# Reading a nanobody interface on an Xcc1710-like protein

A tyrosine on a β-strand offers its broad ring to a binder at this site on the Xcc1710-like domain-containing protein from Burkholderiales. The site also takes in other strands, a helix and a loop near the N-terminus. Every structure and binding effect described here is a computer prediction rather than a measurement.

Target sequence: MKLQPDFSPDTQMVSAYGPGYVEVNGVRHTSACVFAPQQAPKPWGAEHVGALLPAHIDALLLDPLPEVVLIGTGREQHLLPAALMRQLISRRIGWEVMDTAAACRTYNILAGEGRHVLAALMIE

Starting nanobody: EVQLVESGGGLVQPGGSLTLSCAASGFTVGSYYMAWYRQAPGKKRELVAGITRRGFPIYMDSVKGRFTISRDNAKNSVYLQMNSLRAEDTAVYYCARHTLSRRRLKAVVDSWGQGTLVTVSS

The two are predicted to dock like this:
């Protein structure tokens, strides 16, 4: 019996990105979305930094919990209040905030290494 | 010592093709996320294509379907096959090695090549 190889057709990877979109496994997304290597993209609802609420962070606490959360803030990196990250901090989940393009590149490195990474992307 | 040496740039007509090569030394290309970036005059350097350690490619939208990134581990090299070239593809193309920043889990370029010029003109 073989374990799953280094590549799986179902593993969610960023295949392209650009202004106004991110493509995951060839499927284009134009609204804020959340995905992980074993979790297909779903709507996130936090479309820009100014609309980010604690409930959006709570939504990232999927089962199983991610090892690390990458938050893409759109075209440019924006600072986020550390207080919004309280739920991640309390569960000892790593988190990083960057522009969405950097998040896509970082996600693919981590996912390609087999890490349990979650991407939460604002798409601008 | 880490080195990246690009070659294959030149003048080409619209609709033409070029293959860029990046010969690496001081590390194994298959152990890193390798990428091609480009910089047109007056513009920011932007990712064109990347290839993960496991061989998954990523492309910017404007080159998807026209450009192909590939890797040859035996030659320790990364390639960018560029087809159906357009005037807006004119830029200096750079090979880059990504790693994760030591302080943060964020992809950073830790090594750049010197660049090779691609000019697409009639």
């Amino acid at each position: 019996m073989k374990l799953q190889p280094d590549f799986s057709p179902d593993t969610q990877m960023v295949s392209a990105y650009g202004p106004g979109y991110v493509e995951v496994n060839g499927v284009r997304h134009t609204s804020a979305c959340v995905f992980a290597p074993q979790q297909a993209p779903k709507p996130w609802g936090a479309e820009h930094v100014g609309a980010l609420l604690p409930a959006h962070i709570d939504a990232l606490l999927l089962d199983p919990l991610p090892e690390v959360v990458l938050i893409g803030t759109g075209r440019e990196q924006h600072l986020l209040p550390a207080a919004l990250m309280r739920q991640l901090i309390s569960r000892r989940i790593g988190w990083e905030v960057m522009d969405t393009a950097a998040a896509c590149r970082t996600y693919n490195i981590l996912a390609g290494e087999g890490r349990h990474v979650l991407a939460a992307l604002m798409i601008e | 010592e880490v080195q990246l040496v690009e070659s294959g740039g030149g003048l080409v007509q619209p609709g033409g093709s070029l293959t860029l090569s990046c010969a690496a030394s001081g590390f194994t290309v298959g152990s890193y996320y390798m990428a091609w970036y480009r910089q047109a005059p007056g513009k920011k350097r932007e990712l064109v294509a990347g290839i993960t350690r496991r061989g998954f490619p990523i492309y910017m939208d404007s080159v998807k379907g026209r450009f192909t990134i590939s890797r040859d581990n035996a030659k320790n090299s990364v390639y960018l096959q560029m087809n159906s070239l357009r005037a807006e593809d004119t830029a200096v193309y750079y090979c880059a090695r990504h790693t994760l920043s030591r302080r943060r889990l964020k992809a950073v370029v830790d090594s750049w090549g010197q660049g090779t010029l691609v000019t697409v003109s009639s």

Residues are numbered sequentially along each chain, without an antibody scheme, which makes that target tyrosine Tyr17. Each mutant is made from and compared with the reference, the best design so far, beginning with the starting nanobody.

## 1. T52R

Q: What happens when T52R puts a long, positive side chain into the binder's CDR2?

A: The mutant ranks far lower. Thr52 only grazes target Met13 and Asn108, and with arginine no reliable complex emerges. There may be too little room here for a large charged group.

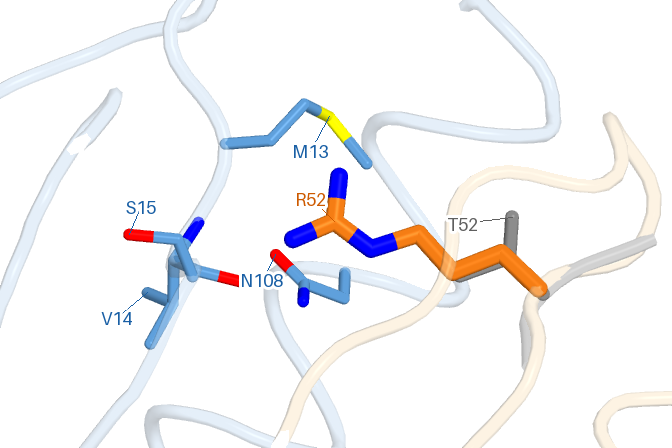
T52R overlaid on the reference pose near target Met13 and Asn108, with the old side chain gray, the new one orange and target residues blue. Each close-up shows one of several predicted models, with close polar atoms joined by dashes; the description keeps to bonds found in a majority of the models.

## 2. R54V and K106T

Q: R54V in CDR2 and K106T in CDR3 trade positive charges for short, branched side chains. How does the mutant fare?

A: It is expected to be a much weaker binder. In the reference, Arg54 hydrogen-bonds to the backbone of target Asp6 and Gly112, while binder Lys106 rests against target Met98. Valine cannot supply such bonds, but the mutant's placement is uncertain and either edit could be responsible.

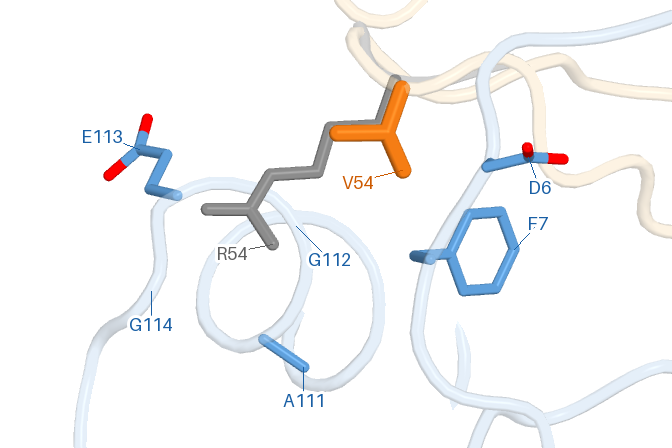
R54V with target Asp6, Phe7 and Gly112.

## 3. F56Y

Q: F56Y adds a hydroxyl to a CDR2 ring. What follows?

A: The design ranks worse. Phe56 lies against target Phe7 and Met13, both nonpolar. The tyrosine version cannot be placed with confidence, though a hydroxyl could be costly to bury among such neighbours.

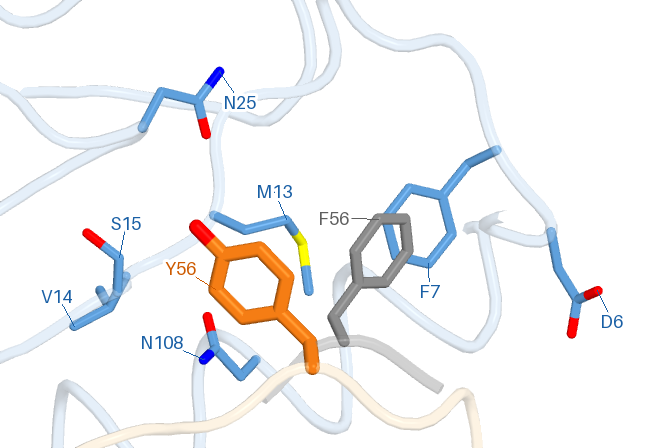
F56Y with target Phe7, Met13, Val14 and Ser15.

## 4. F56N

Q: How does F56N, with a small polar amide at the same position, compare with the reference?

A: This mutant is predicted to bind far more weakly. No dependable binding geometry is found. Asparagine probably lacks both the area and the hydrophobic character to replace the ring against target Phe7 and Met13.

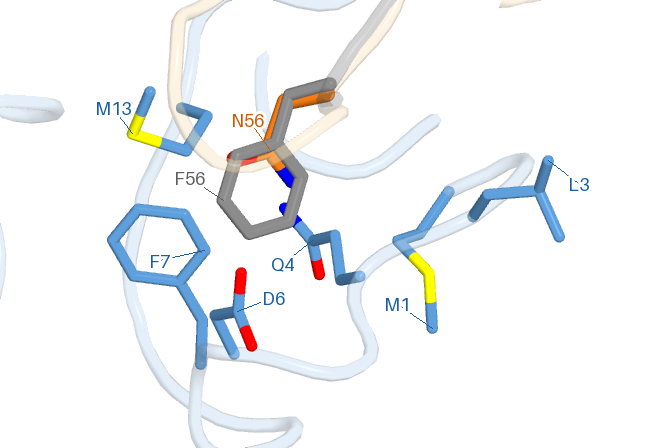
F56N with target Asp6, Phe7 and Met13.

## 5. L105P and A107H

Q: What do L105P and A107H do together in CDR3?

A: They make the design rank far worse. Binder Leu105 touches target Val68 and hydrogen-bonds through its backbone to Glu96, while binder Ala107 sits against target Arg105 and Thr106. Proline might distort the backbone and histidine might crowd the helix, but the effects are not separated and the mutant's structure is doubtful.

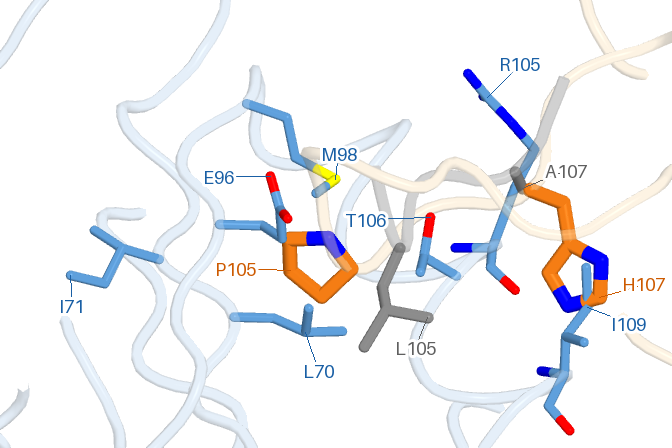
L105P and A107H overlaid on the reference pose, with target Glu96, Met98, Arg105 and Thr106.

## 6. F56M

Q: F56M exchanges the CDR2 ring for a flexible, nonpolar chain. Where does it rank?

A: Lower than the reference. How this mutant sits on the target is unresolved. Methionine suits target Phe7 and Met13 chemically, so the result suggests that the ring's shape or rigidity also matters.

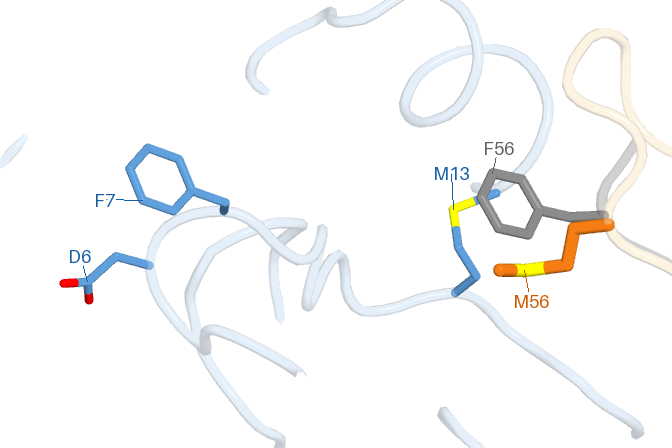
F56M with target Asp6, Phe7 and Met13.

## 7. R54A

Q: What is the effect of R54A, which trims a CDR2 arginine to a methyl group?

A: Much weaker binding is predicted. Alanine cannot reproduce the arginine's hydrogen bonds to the backbone of target Asp6 and Gly112, and no convincing complex forms in the model. Losing those polar links is a plausible cause.

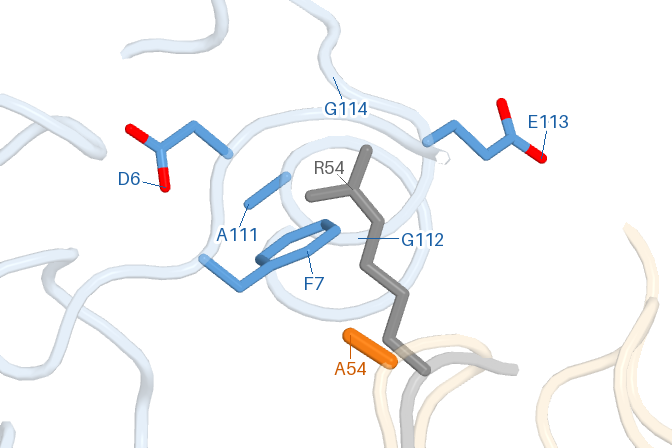
R54A with target Asp6, Phe7 and Gly112.

## 8. P57F

Q: P57F replaces a CDR2 proline with an aromatic residue. How does the ranking respond?

A: It stays about level, and the edit is not kept. Proline and phenylalanine alike only brush target Val14 and Ser15, so the larger side chain seems to add little. Elsewhere, binder Asp61 loses a hydrogen bond to target Tyr21, with no evident net cost.

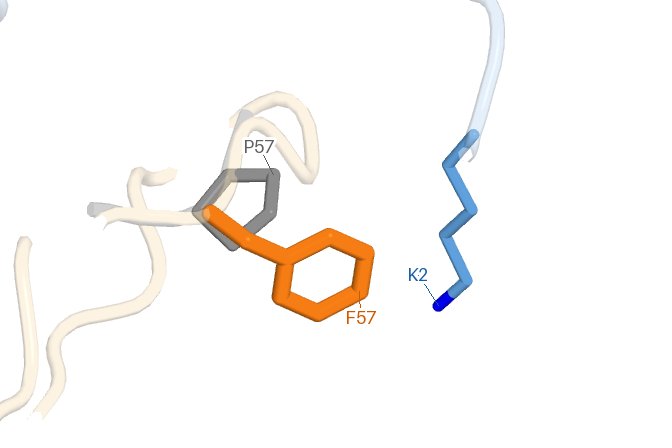
P57F with target Lys2.

## 9. I58Y and A107L

Q: I58Y in CDR2 and A107L in CDR3 both add bulk. What is the result?

A: The pair ranks far lower. Binder Ile58 lies along target Val14, Ser15 and Tyr17, and binder Ala107 is close enough to the helix for a backbone hydrogen bond to target Thr106. Either replacement could overfill its space, but there is no trustworthy structure to show which.

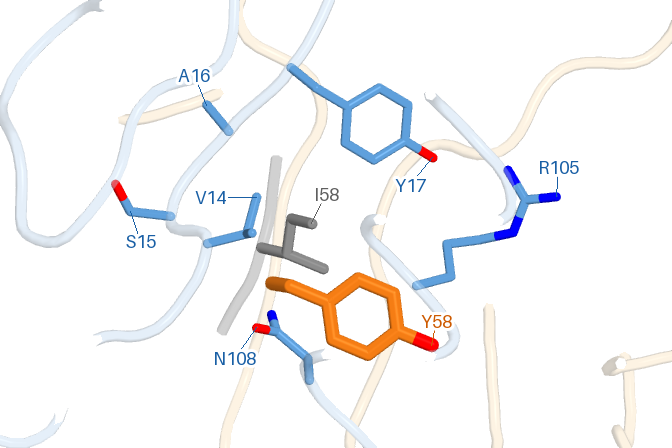
I58Y with target Val14, Ser15, Tyr17 and Asn108.

## 10. R54N and H98L

Q: How does the design fare with R54N in CDR2 and H98L in CDR3?

A: It ranks higher and becomes the reference, carrying both edits forward. Asn54 leans on target Phe7, in place of the arginine's bonds to Asp6 and Gly112. Binder His98 skims target Arg105 and Ile109, and leucine skims only Ile109. These contacts do not explain the gain, and neither edit can take sole credit.

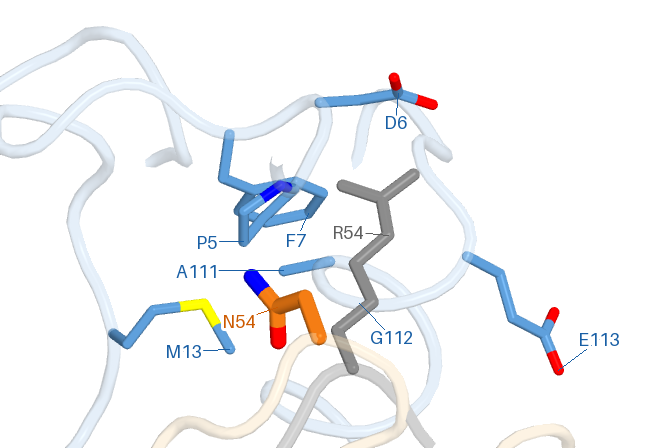
R54N with target Asp6, Phe7 and Gly112.

## 11. N54F

Q: N54F turns that CDR2 asparagine into a nonpolar ring. What is expected?

A: A much weaker binder is expected, so Asn54 stays. Phenylalanine keeps the contact with target Phe7 and adds Gly112, so lost packing is not the explanation. Taken with the alanine result, this suggests that the position prefers a polar side chain beside the target's backbone.

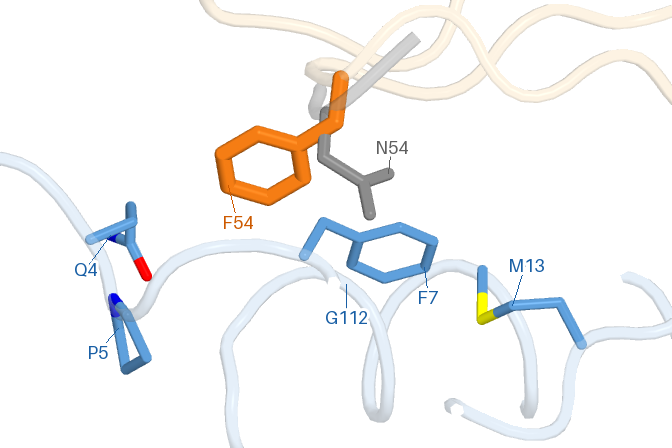
N54F with target Pro5, Phe7 and Gly112.

## 12. I58M

Q: What comes of I58M, which swaps a branched CDR2 side chain for an unbranched one?

A: The mutant is predicted to bind more tightly and takes over as the reference. Met58 keeps isoleucine's contacts with target Ser15 and Tyr17, though not Val14 in this model, and binder Met60 now meets Tyr17 too. A flexible side chain may let this stretch settle better against the strand.

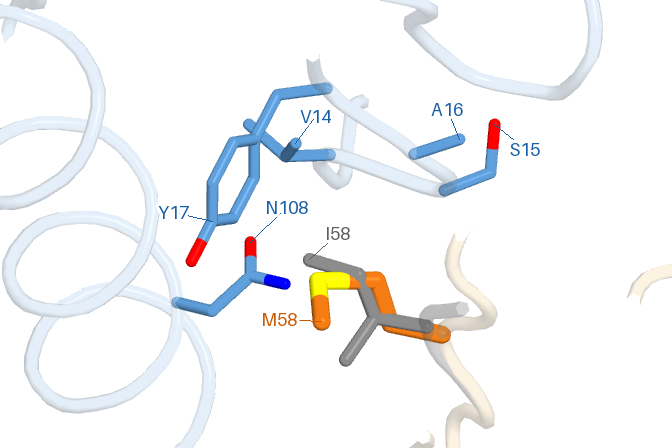
I58M with target Val14, Ser15, Ala16 and Tyr17.

## 13. F56L

Q: F56L puts an aliphatic side chain in place of the CDR2 ring. How does it compare?

A: It ranks worse, and Phe56 is retained. In this reference the ring touches target Met13 and Ser15, whereas leucine reaches only Met13. Binder Thr52 also loses its packing against target Met13 and Asn108, which hints that the ring helps seat its neighbours.

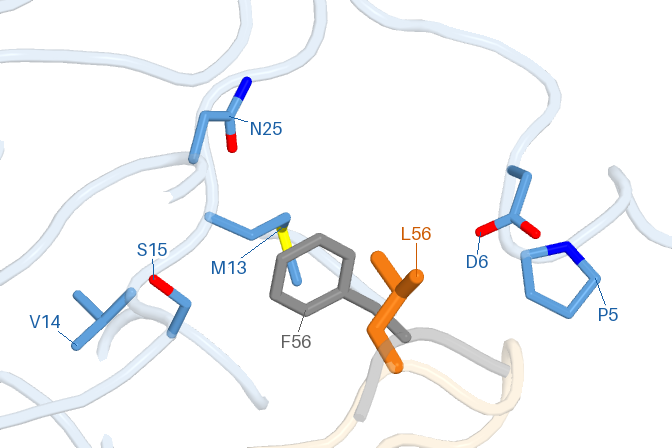
F56L with target Met13, Val14 and Ser15.

## 14. Y33F

Q: Y33F removes a hydroxyl from CDR1. What does that do?

A: The result is expected to be a stronger binder, and it becomes the reference. Tyr33 meets target Asn108 and Ile109, and Phe33 adds Arg105 on the same helix. Binder Leu98 also gains contact with target Arg105, and binder Asn54 with target Gly112, although binder Asp61 draws near the similarly charged target Glu23. The ring may fit the helix more closely without its hydroxyl.

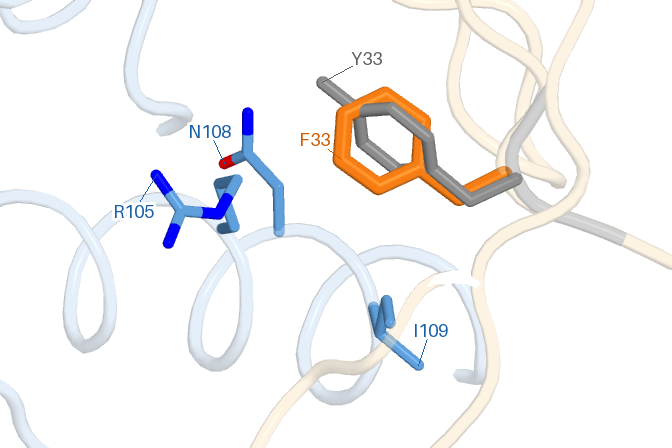
Y33F with target Arg105, Asn108 and Ile109.

## 15. M58S and K106Y

Q: M58S shortens a CDR2 side chain, while K106Y brings a ring into CDR3. Where does the combination land?

A: It ranks far below the reference, and neither edit is kept. Binder Met58 covers target Val14, Ser15 and Tyr17 in this reference, and binder Lys106 lies against target Met98. Serine probably leaves a gap, but the mutant's position is uncertain and the tyrosine could also contribute.

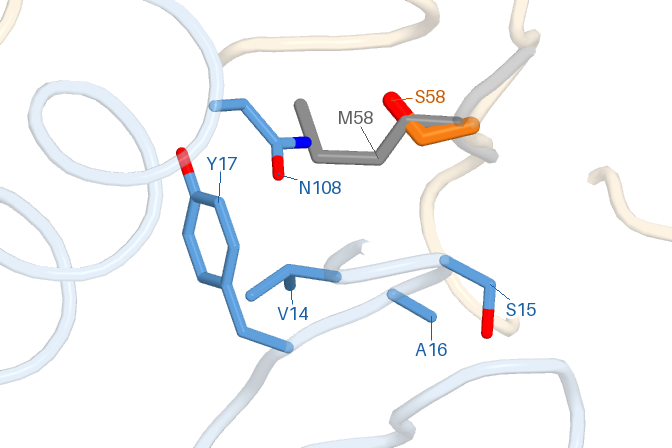
M58S overlaid on the reference pose, with target Val14, Ser15 and Tyr17.

## 16. F56I

Q: What does F56I, with its β-branched nonpolar side chain, do in CDR2?

A: The mutant is predicted to bind more weakly and is set aside. Phe56 here spans target Phe7, Met13, Val14 and Ser15, while isoleucine keeps only Phe7 and Met13. The packing that binder Asn54 and Leu98 gained with Y33F also disappears. In exchange, binder Tyr59 and Asp61 form backbone hydrogen bonds with target Tyr17, binder Met58 reaches target Arg105, and Asp61 no longer crowds target Glu23. These gains apparently fail to compensate.

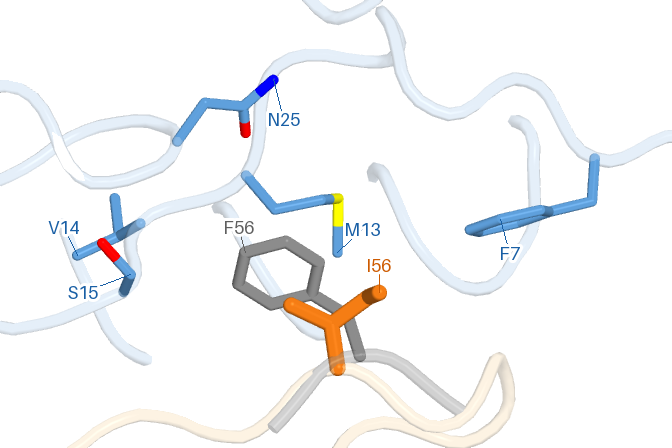
F56I with target Phe7, Met13, Val14 and Ser15.

## What this target wants from a binder

The best design overall carries Y33F, R54N, I58M and H98L. It ranks far higher than the start, and its interface is predicted with confidence.

Final sequence: EVQLVESGGGLVQPGGSLTLSCAASGFTVGSYFMAWYRQAPGKKRELVAGITRNGFPMYMDSVKGRFTISRDNAKNSVYLQMNSLRAEDTAVYYCARLTLSRRRLKAVVDSWGQGTLVTVSS

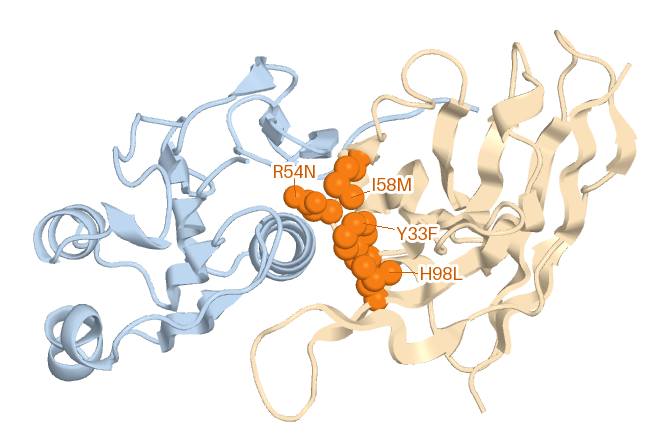
The whole final complex, with the target pale blue, the binder pale orange and the side chains that differ from the start as orange spheres.

The predictions favor a CDR2 that fits closely along the target's N-terminal loop and the Tyr17 strand. Binder position 56 does best with phenylalanine against target Phe7 and Met13, ahead of tyrosine, methionine, leucine, isoleucine and especially asparagine. Position 58 favors flexible, nonpolar methionine beside target Tyr17. Position 54 appears to want a polar side chain, and position 52 prefers threonine to arginine.

Against the target helix, the models favor phenylalanine over tyrosine at binder position 33, with binder Leu98, Leu100 and Ala107 adding nonpolar contacts. Backbone hydrogen bonds link binder Tyr59, Leu105 and Ala107 to target Ser15, Glu96 and Thr106, respectively. Salt bridges likewise join binder Asp61, Lys64 and Arg104 to target Arg28, Glu23 and Glu96, though no mutant tests them.

The predictions argue against replacing binder Phe56, putting arginine at 52, or using alanine or phenylalanine at 54. Changes at binder positions 105 to 107, and tyrosine or serine at 58, also call for caution, although they appear only in paired edits and their individual costs are unknown.